User: Here are the sequences for a 63-residue minibinder and its target, an AAA domain-containing protein from Helicobacter pylori.

Target: MDNKPLAWIDVKESKEKRNADGSYYRESEITAIKECLDLFMKDEPDFTFGVITFFSEQKRLLEQALKGYANLEIGTVDSFQGKEFDVVFLSSVRTRHTEGFGFLKISSCLCVALSRQKRALIVAGDREKFDTPESKDKVSGLFEFLQSCKKEGKIL

Starting binder: MIKILEGTTYLGDKLEIILKDNKFFLKLNDEVDPMDYEDLKNLMRYIKRGGVKSYKILYEVPQ

The two are predicted to dock like this:
Amino acid sequence: MDNKPLAWIDVKESKEKRNADGSYYRESEITAIKECLDLFMKDEPDFTFGVITFFSEQKRLLEQALKGYANLEIGTVDSFQGKEFDVVFLSSVRTRHTEGFGFLKISSCLCVALSRQKRALIVAGDREKFDTPESKDKVSGLFEFLQSCKKEGKIL
Amino acid sequence: MIKILEGTTYLGDKLEIILKDNKFFLKLNDEVDPMDYEDLKNLMRYIKRGGVKSYKILYEVPQ
């Protein structure tokens, strides 16, 4: 039985920001994803890749940072319904520095985000935001994925 | 202040979408978060596809 790789890239640095209209973003997650994606594409150039986030501003910034990459789609969670990719990255954006989870609390959105990969799922985010009793209660999908990364995968 | 939508999530949270001072907000019980129009469009599409337990549209957002 092949185990699908699971990983959490712990992005500890900066707080998330908001654009003028209130959409959240976090540039350090984009940097982390780009670095990991570059390594994957070097090793597996024929794989298809998806990069998912919850926030439109983060999507826009990801599109700018990753323009020109082959076999790559970038979108918000709702736009990925019915699509599958060999490797999926998820940019979670929210950090320990602000209260609440926003969109992430809508559990069916999390189900879509965590089910688009054929081979590997890699989440970039603030580990301390999601490794809490509050996150287990309010965003259980991300909490359980993080526990799976600890047990069966990697924390990077 | 205009309440655009109210509903209930599958986890039982009260859901509201609010327009105030030309900005959109998502309210889940006591938690309030801003969102831009693209976030709103994405959320509305998700809600209409069955992403919440129930909802009612109270105001149609003009283009």

Where do they meet?

Advisor: The site includes the target's Arg18 to Tyr24 stretch, its Gly100 to Cys109 loop and helix, and nearby Ser56, Asp78 and Arg94. The binder faces it mainly with its third and fourth strands and its helix. All structures and binding outcomes here are computed, not measured. Each candidate is compared with the template, the best design so far.

User: What happens with M35E/Y46S?

Advisor: The binder's Met35 grazes the target's Asp21 and Gly22, while Tyr46 lies against target Ile106, Ser108 and Cys109, hydrogen-bonding to the latter two. The candidate underperforms badly in silico and has no reliable pose. Losing the ring is a plausible cause, though the added charge could also matter.

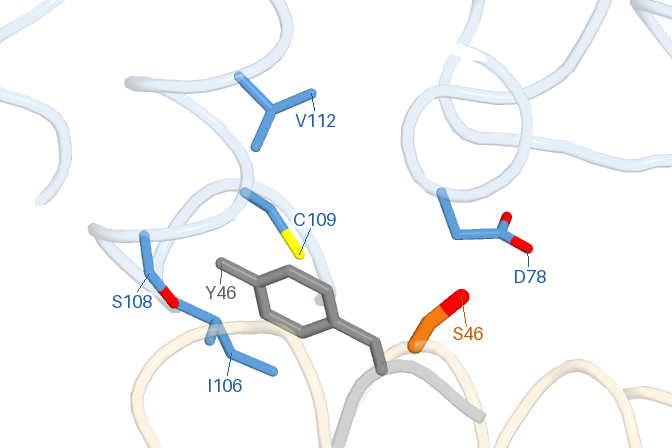
Y46S, overlaid on the template's pose near target Ile106, Ser108 and Cys109, with the old side chain gray, the new one orange and target residues blue. Here and below, any dashes link polar atoms that lie close in one sampled model; the discussion ignores those that don't recur across predictions.

User: And K23R/N29D/Y37F?

Advisor: The binder's Lys23 hydrogen-bonds to the backbone of target Ala20; Asn29 and Tyr37 have no lasting contacts. Predicted affinity is about the same, so the template stays. In a shifted pose, Arg23 forms a salt bridge with target Asp21, and binder Glu31 swaps its partner from target Lys105 to Arg94. Gains and losses may cancel.

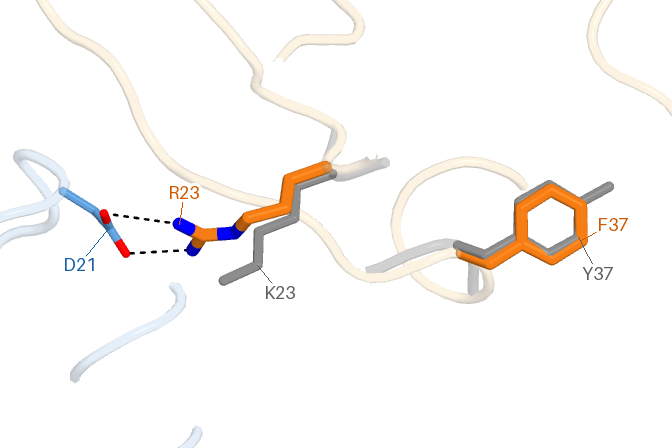
K23R/Y37F near target Asp21, with the old binder overlaid on the new pose.

User: What about L28Y/E31K/Y46L?

Advisor: Binder Leu28 rests on target Gly102 and Lys105. Glu31 pairs with that lysine and hydrogen-bonds to the target backbone at Phe101 and Gly102, while Tyr46 covers Ser108 and Cys109. The changes are predicted to impair binding. Lys31 pairs with target Glu99 instead, Tyr28 keeps only Lys105, and Leu46 loses Ser108. Giving up so many polar contacts probably outweighs the new salt bridge.

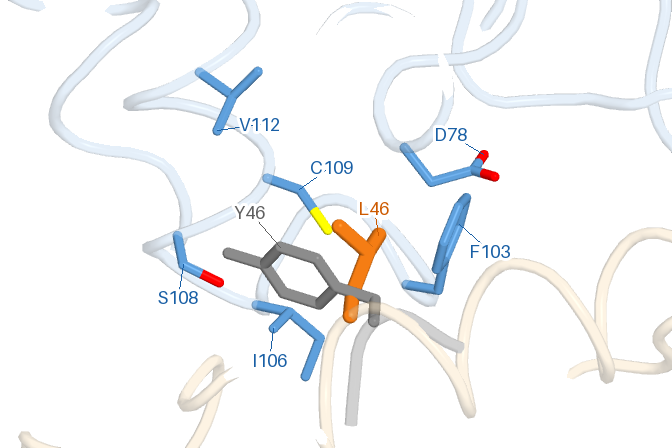
Y46L among target Asp78, Ile106, Ser108 and Cys109.

User: How does D33W fare?

Advisor: The binder's Asp33 hydrogen-bonds to target Tyr24 and forms a salt bridge with Arg94. Predicted affinity is far lower, and the pose is uncertain. Tryptophan likely cannot fit where a small polar group sits.

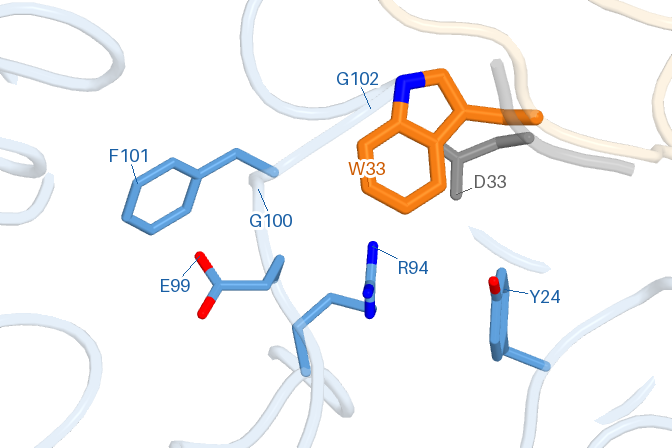
D33W beside target Tyr24, Arg94 and Gly102.

User: What does L28I/D33Y/D39N do?

Advisor: Binder Leu28 touches target Gly102 and Lys105, Asp33 holds Tyr24 and Arg94, and Asp39 hydrogen-bonds to Ser23 and Ser56. This combination is predicted to destabilize the complex severely, leaving no dependable pose. Bulk at binder position 33 is again a suspect, but the other changes may contribute.

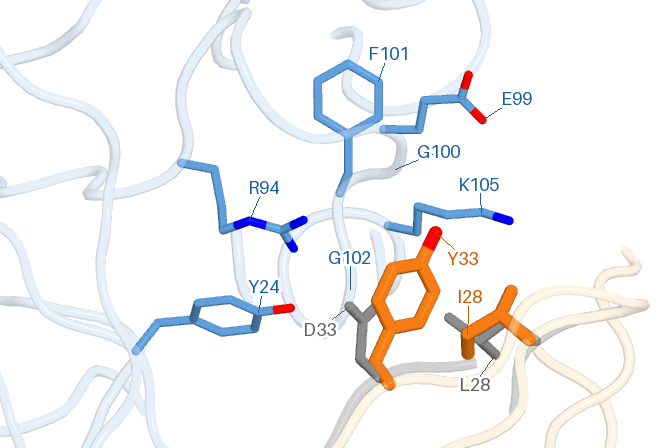
D33Y/L28I, overlaid on the template's pose near target Tyr24, Arg94 and Lys105.

User: And E31R/D36S/R49D?

Advisor: Binder Glu31 grips the target's Gly100 to Lys105 loop, Asp36 hydrogen-bonds to Asn19 and Ser56, and Arg49 to the backbone of Asp78. The candidate underperforms by a wide margin in silico, without a trustworthy pose. Both charge reversals could bring like charges together, near target Lys105 and Asp78.

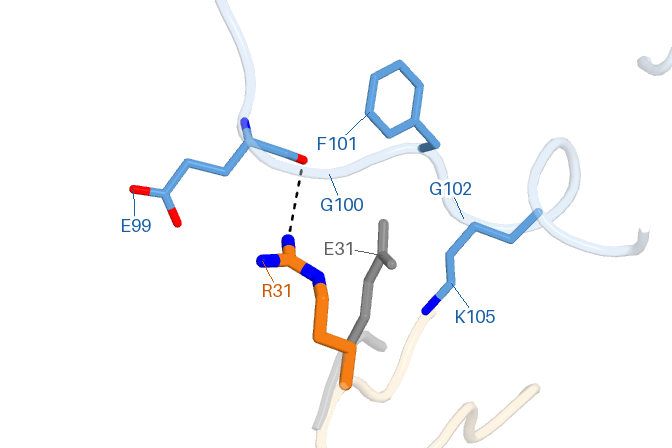
E31R beside target Glu99, Gly102 and Lys105.

User: What comes of P34E?

Advisor: The binder's Pro34 nestles against target Arg18 and Gly22. Predicted affinity is lower, and the placement is uncertain. Proline's compact ring and restricted backbone may suit this spot better than a flexible acid, even with an arginine nearby.

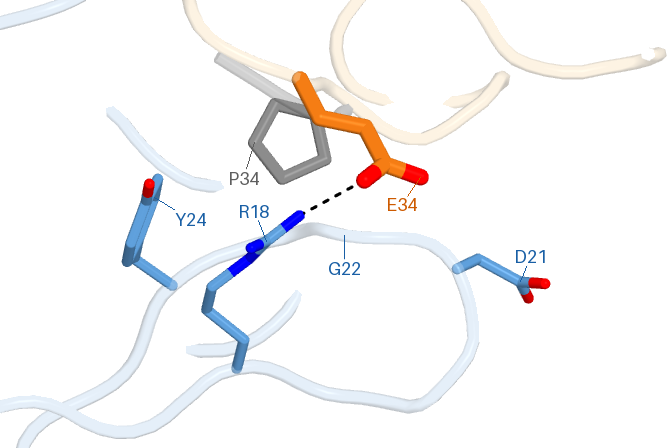
P34E near target Arg18, Asp21 and Gly22.

User: How about L11I/K23D/L43Y?

Advisor: Binder Leu11 touches target Ser107, Lys23 bonds to Ala20, and Leu43 leans on Phe103. Predicted binding is essentially unchanged, and the template stays. Ile11 moves to target Lys105, Asp23 loses contact, and Tyr43 keeps Phe103 while hydrogen-bonding to the Phe54 backbone. These positions seem tolerant, unless the effects offset one another.

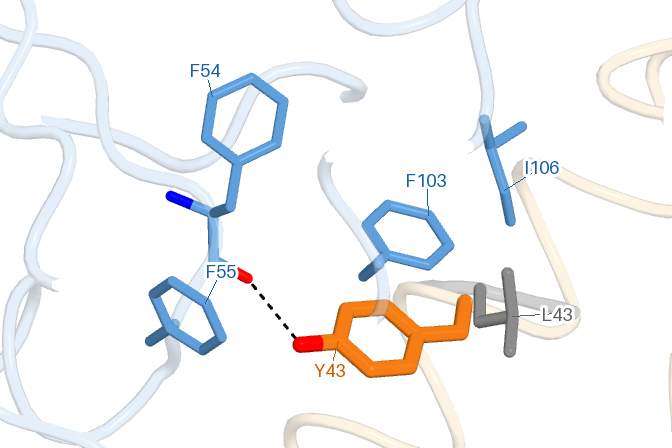
L43Y near target Phe54 and Phe103.

User: What about L11K/L40Y/Y46F?

Advisor: Binder Leu11 meets target Ser107, Leu40 has no regular partner, and Tyr46 packs and hydrogen-bonds at Ser108 and Cys109. The candidate outperforms the template in silico and replaces it. Lys11 hydrogen-bonds to the backbone of target Asp137, Tyr40 stays out of contact, and Phe46 spreads across Asp78, Gln81, Ser108 and Cys109. The ring at 46 thus appears to matter more than its hydroxyl, though no single change can take the credit.

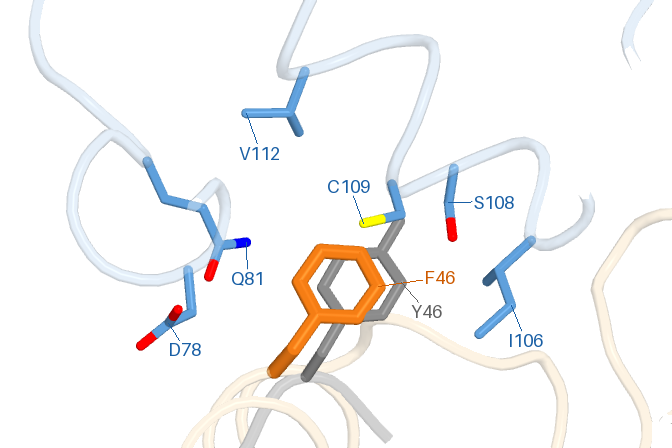
Y46F among target Asp78, Gln81, Ser108 and Cys109.

User: What happens with L26M/N42S/R45H?

Advisor: Binder Leu26 sits on target Phe103, Asn42 contacts Thr76 and Asp78, and Arg45 forms a salt bridge with Asp78. These changes are predicted to impair binding. Met26 adds target Ile106, but binder Leu15 and Leu28 lose it. Ser42 and His45 both hydrogen-bond to Asp78, which may be a poor substitute for arginine's charge pairing.

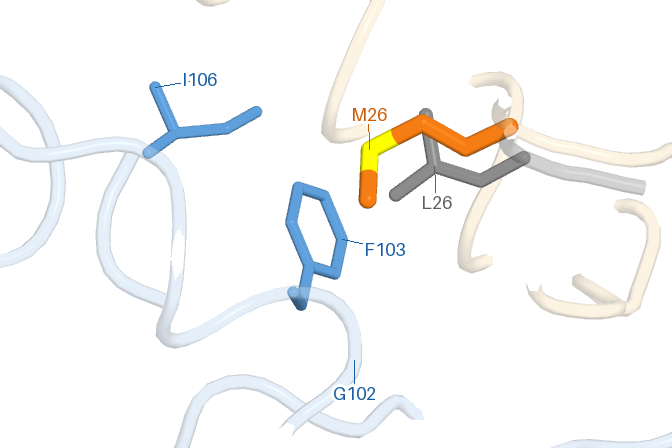
L26M near target Gly102, Phe103 and Ile106.

User: And P34Y?

Advisor: In this template, binder Pro34 rests on target Gly22. With tyrosine, predicted affinity is lower. Tyr34 reaches target Arg18 and Asp21 as well, but binder Asp33 leaves Gly102 and Asp36 loses its bond to Asn19. Replacing proline seems to unsettle its neighbors.

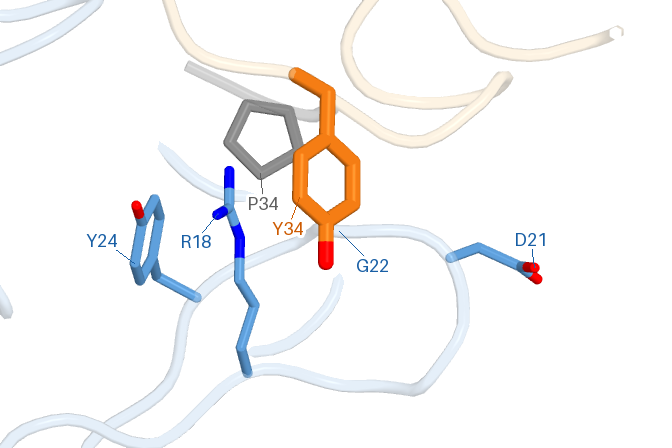
P34Y beside target Arg18, Asp21 and Gly22.

User: What does N29D do by itself?

Advisor: Asn29, in a binder loop, makes no persistent target contact. The change is predicted to stabilize the complex and enters the template. Asp29 has no steady partner either, although binder Glu31 regains its hydrogen bond to the target's Gly102 backbone. Any effect is presumably indirect, and it was not evident in the earlier combination containing N29D.

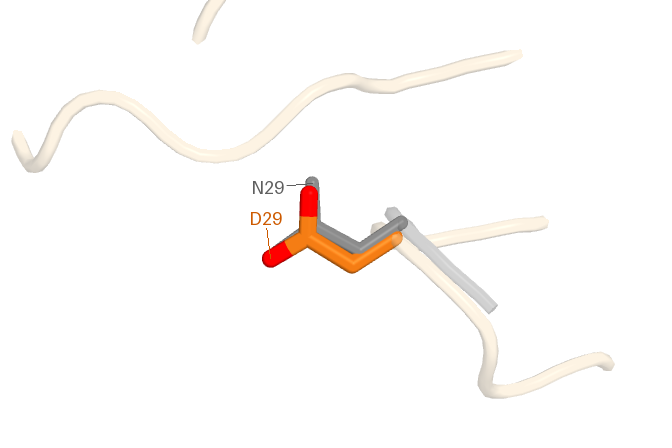
N29D, with no target residue close enough to draw.

User: How does L26H/L43M/F46I fare?

Advisor: Binder Leu26 and Leu43 flank target Phe103, and Phe46 spans Asp78, Gln81, Ser108 and Cys109. The candidate underperforms in silico. His26 and Met43 keep Phe103, but Ile46, while gaining it, loses Gln81 and Ser108. A branched side chain may cover this patch less well than a ring, although burying a polar histidine could also cost something.

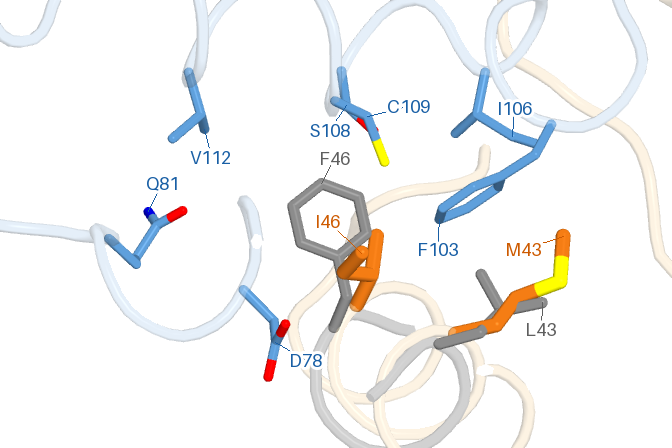
F46I/L43M among target Asp78, Gln81, Phe103 and Ser108.

User: What about P34S/R45K?

Advisor: Binder Pro34 lies against target Arg18 and Gly22, and Arg45 pairs with Asp78. Predicted affinity is much lower. Ser34 only skims the target loop, Lys45 has no stable partner, and binder Asp33 loses Tyr24 and Arg94. Proline may position that neighbor, and lysine's charge does not appear to reproduce arginine's hold.

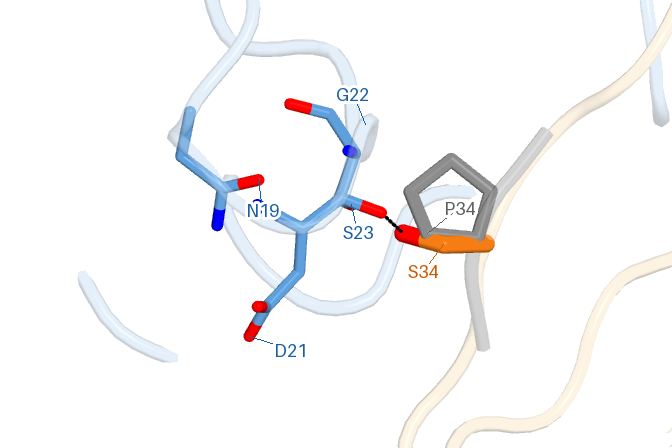
P34S near target Asn19, Asp21, Gly22 and Ser23, with the old binder overlaid on the new pose.

User: And M35Y?

Advisor: Binder Met35 now contacts target Phe103. The change is predicted to destabilize the complex. The pose shifts, Tyr35 just brushes target Asp78, and binder Glu31 loses Gly100 and Phe101. A rigid ring probably fits less readily here than flexible methionine.

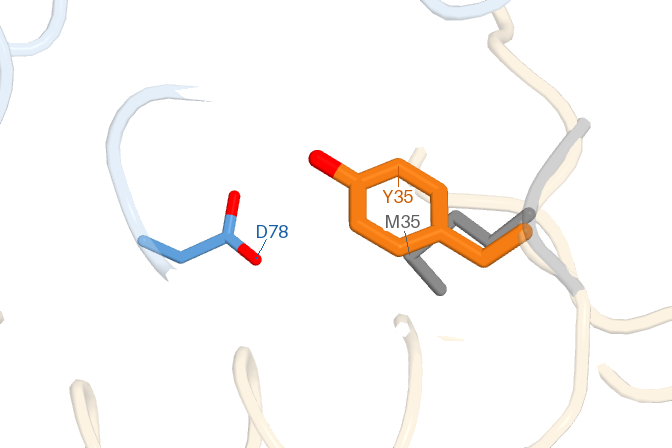
M35Y near target Asp78, with the old binder overlaid on the new pose.

User: What happens with I18L/D33N?

Advisor: Binder Ile18 has no consistent target contact, while Asp33 bonds to target Tyr24 and Arg94. The pair is predicted to improve binding and becomes the template. Leu18 remains out of contact; Asn33 hydrogen-bonds to Arg94 and rests on Gly102. Unlike the aromatics, asparagine preserves aspartate's size, suggesting that a small polar group matters more than charge. A contribution from Leu18 cannot be excluded.

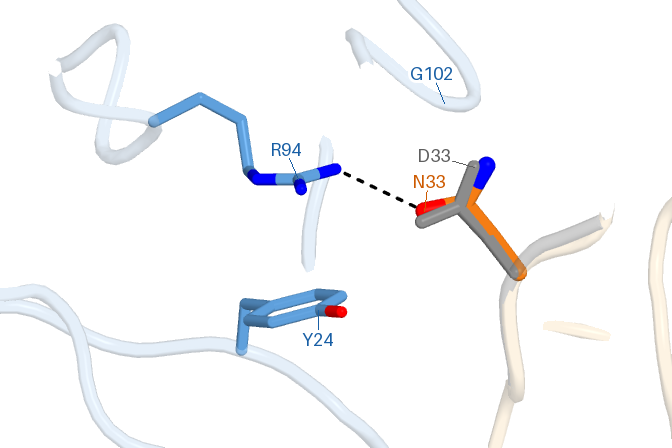
D33N beside target Tyr24, Arg94 and Gly102.

User: Which design is best overall?

Advisor: That one, carrying L11K/I18L/N29D/D33N/L40Y/Y46F. It far outperforms the starting binder in silico, with a confidently predicted interface.

Final binder: MIKILEGTTYKGDKLEILLKDNKFFLKLDDEVNPMDYEDYKNLMRFIKRGGVKSYKILYEVPQ

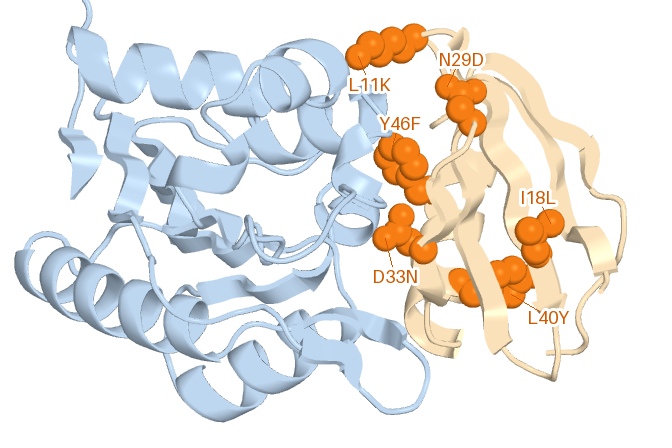
The final complex, with the target pale blue, the binder pale orange and side chains that differ from the start as orange spheres.

User: So what does this target want from a binder?

Advisor: The predictions favor a small polar residue at binder position 33 facing target Arg94, followed by Pro34 against Arg18 and Gly22, and Met35 on Phe103. Binder Leu26 and Leu43 also cover Phe103, with Leu15 and Leu28 on Ile106.

Evidence elsewhere comes from combined changes. It favors an aromatic ring at binder position 46 over target Ser108 and Cys109, Arg45 opposite Asp78, Glu31 toward Lys105 and the adjoining backbone, and Asp36 and Asp39 bonding to Ser56. Binder Asp29 is favored too, despite lacking a steady contact.

The predictions argue against bulk at binder position 33, replacing Pro34 and tyrosine at 35, and more tentatively against positive charge at 31 or losing the ring at 46.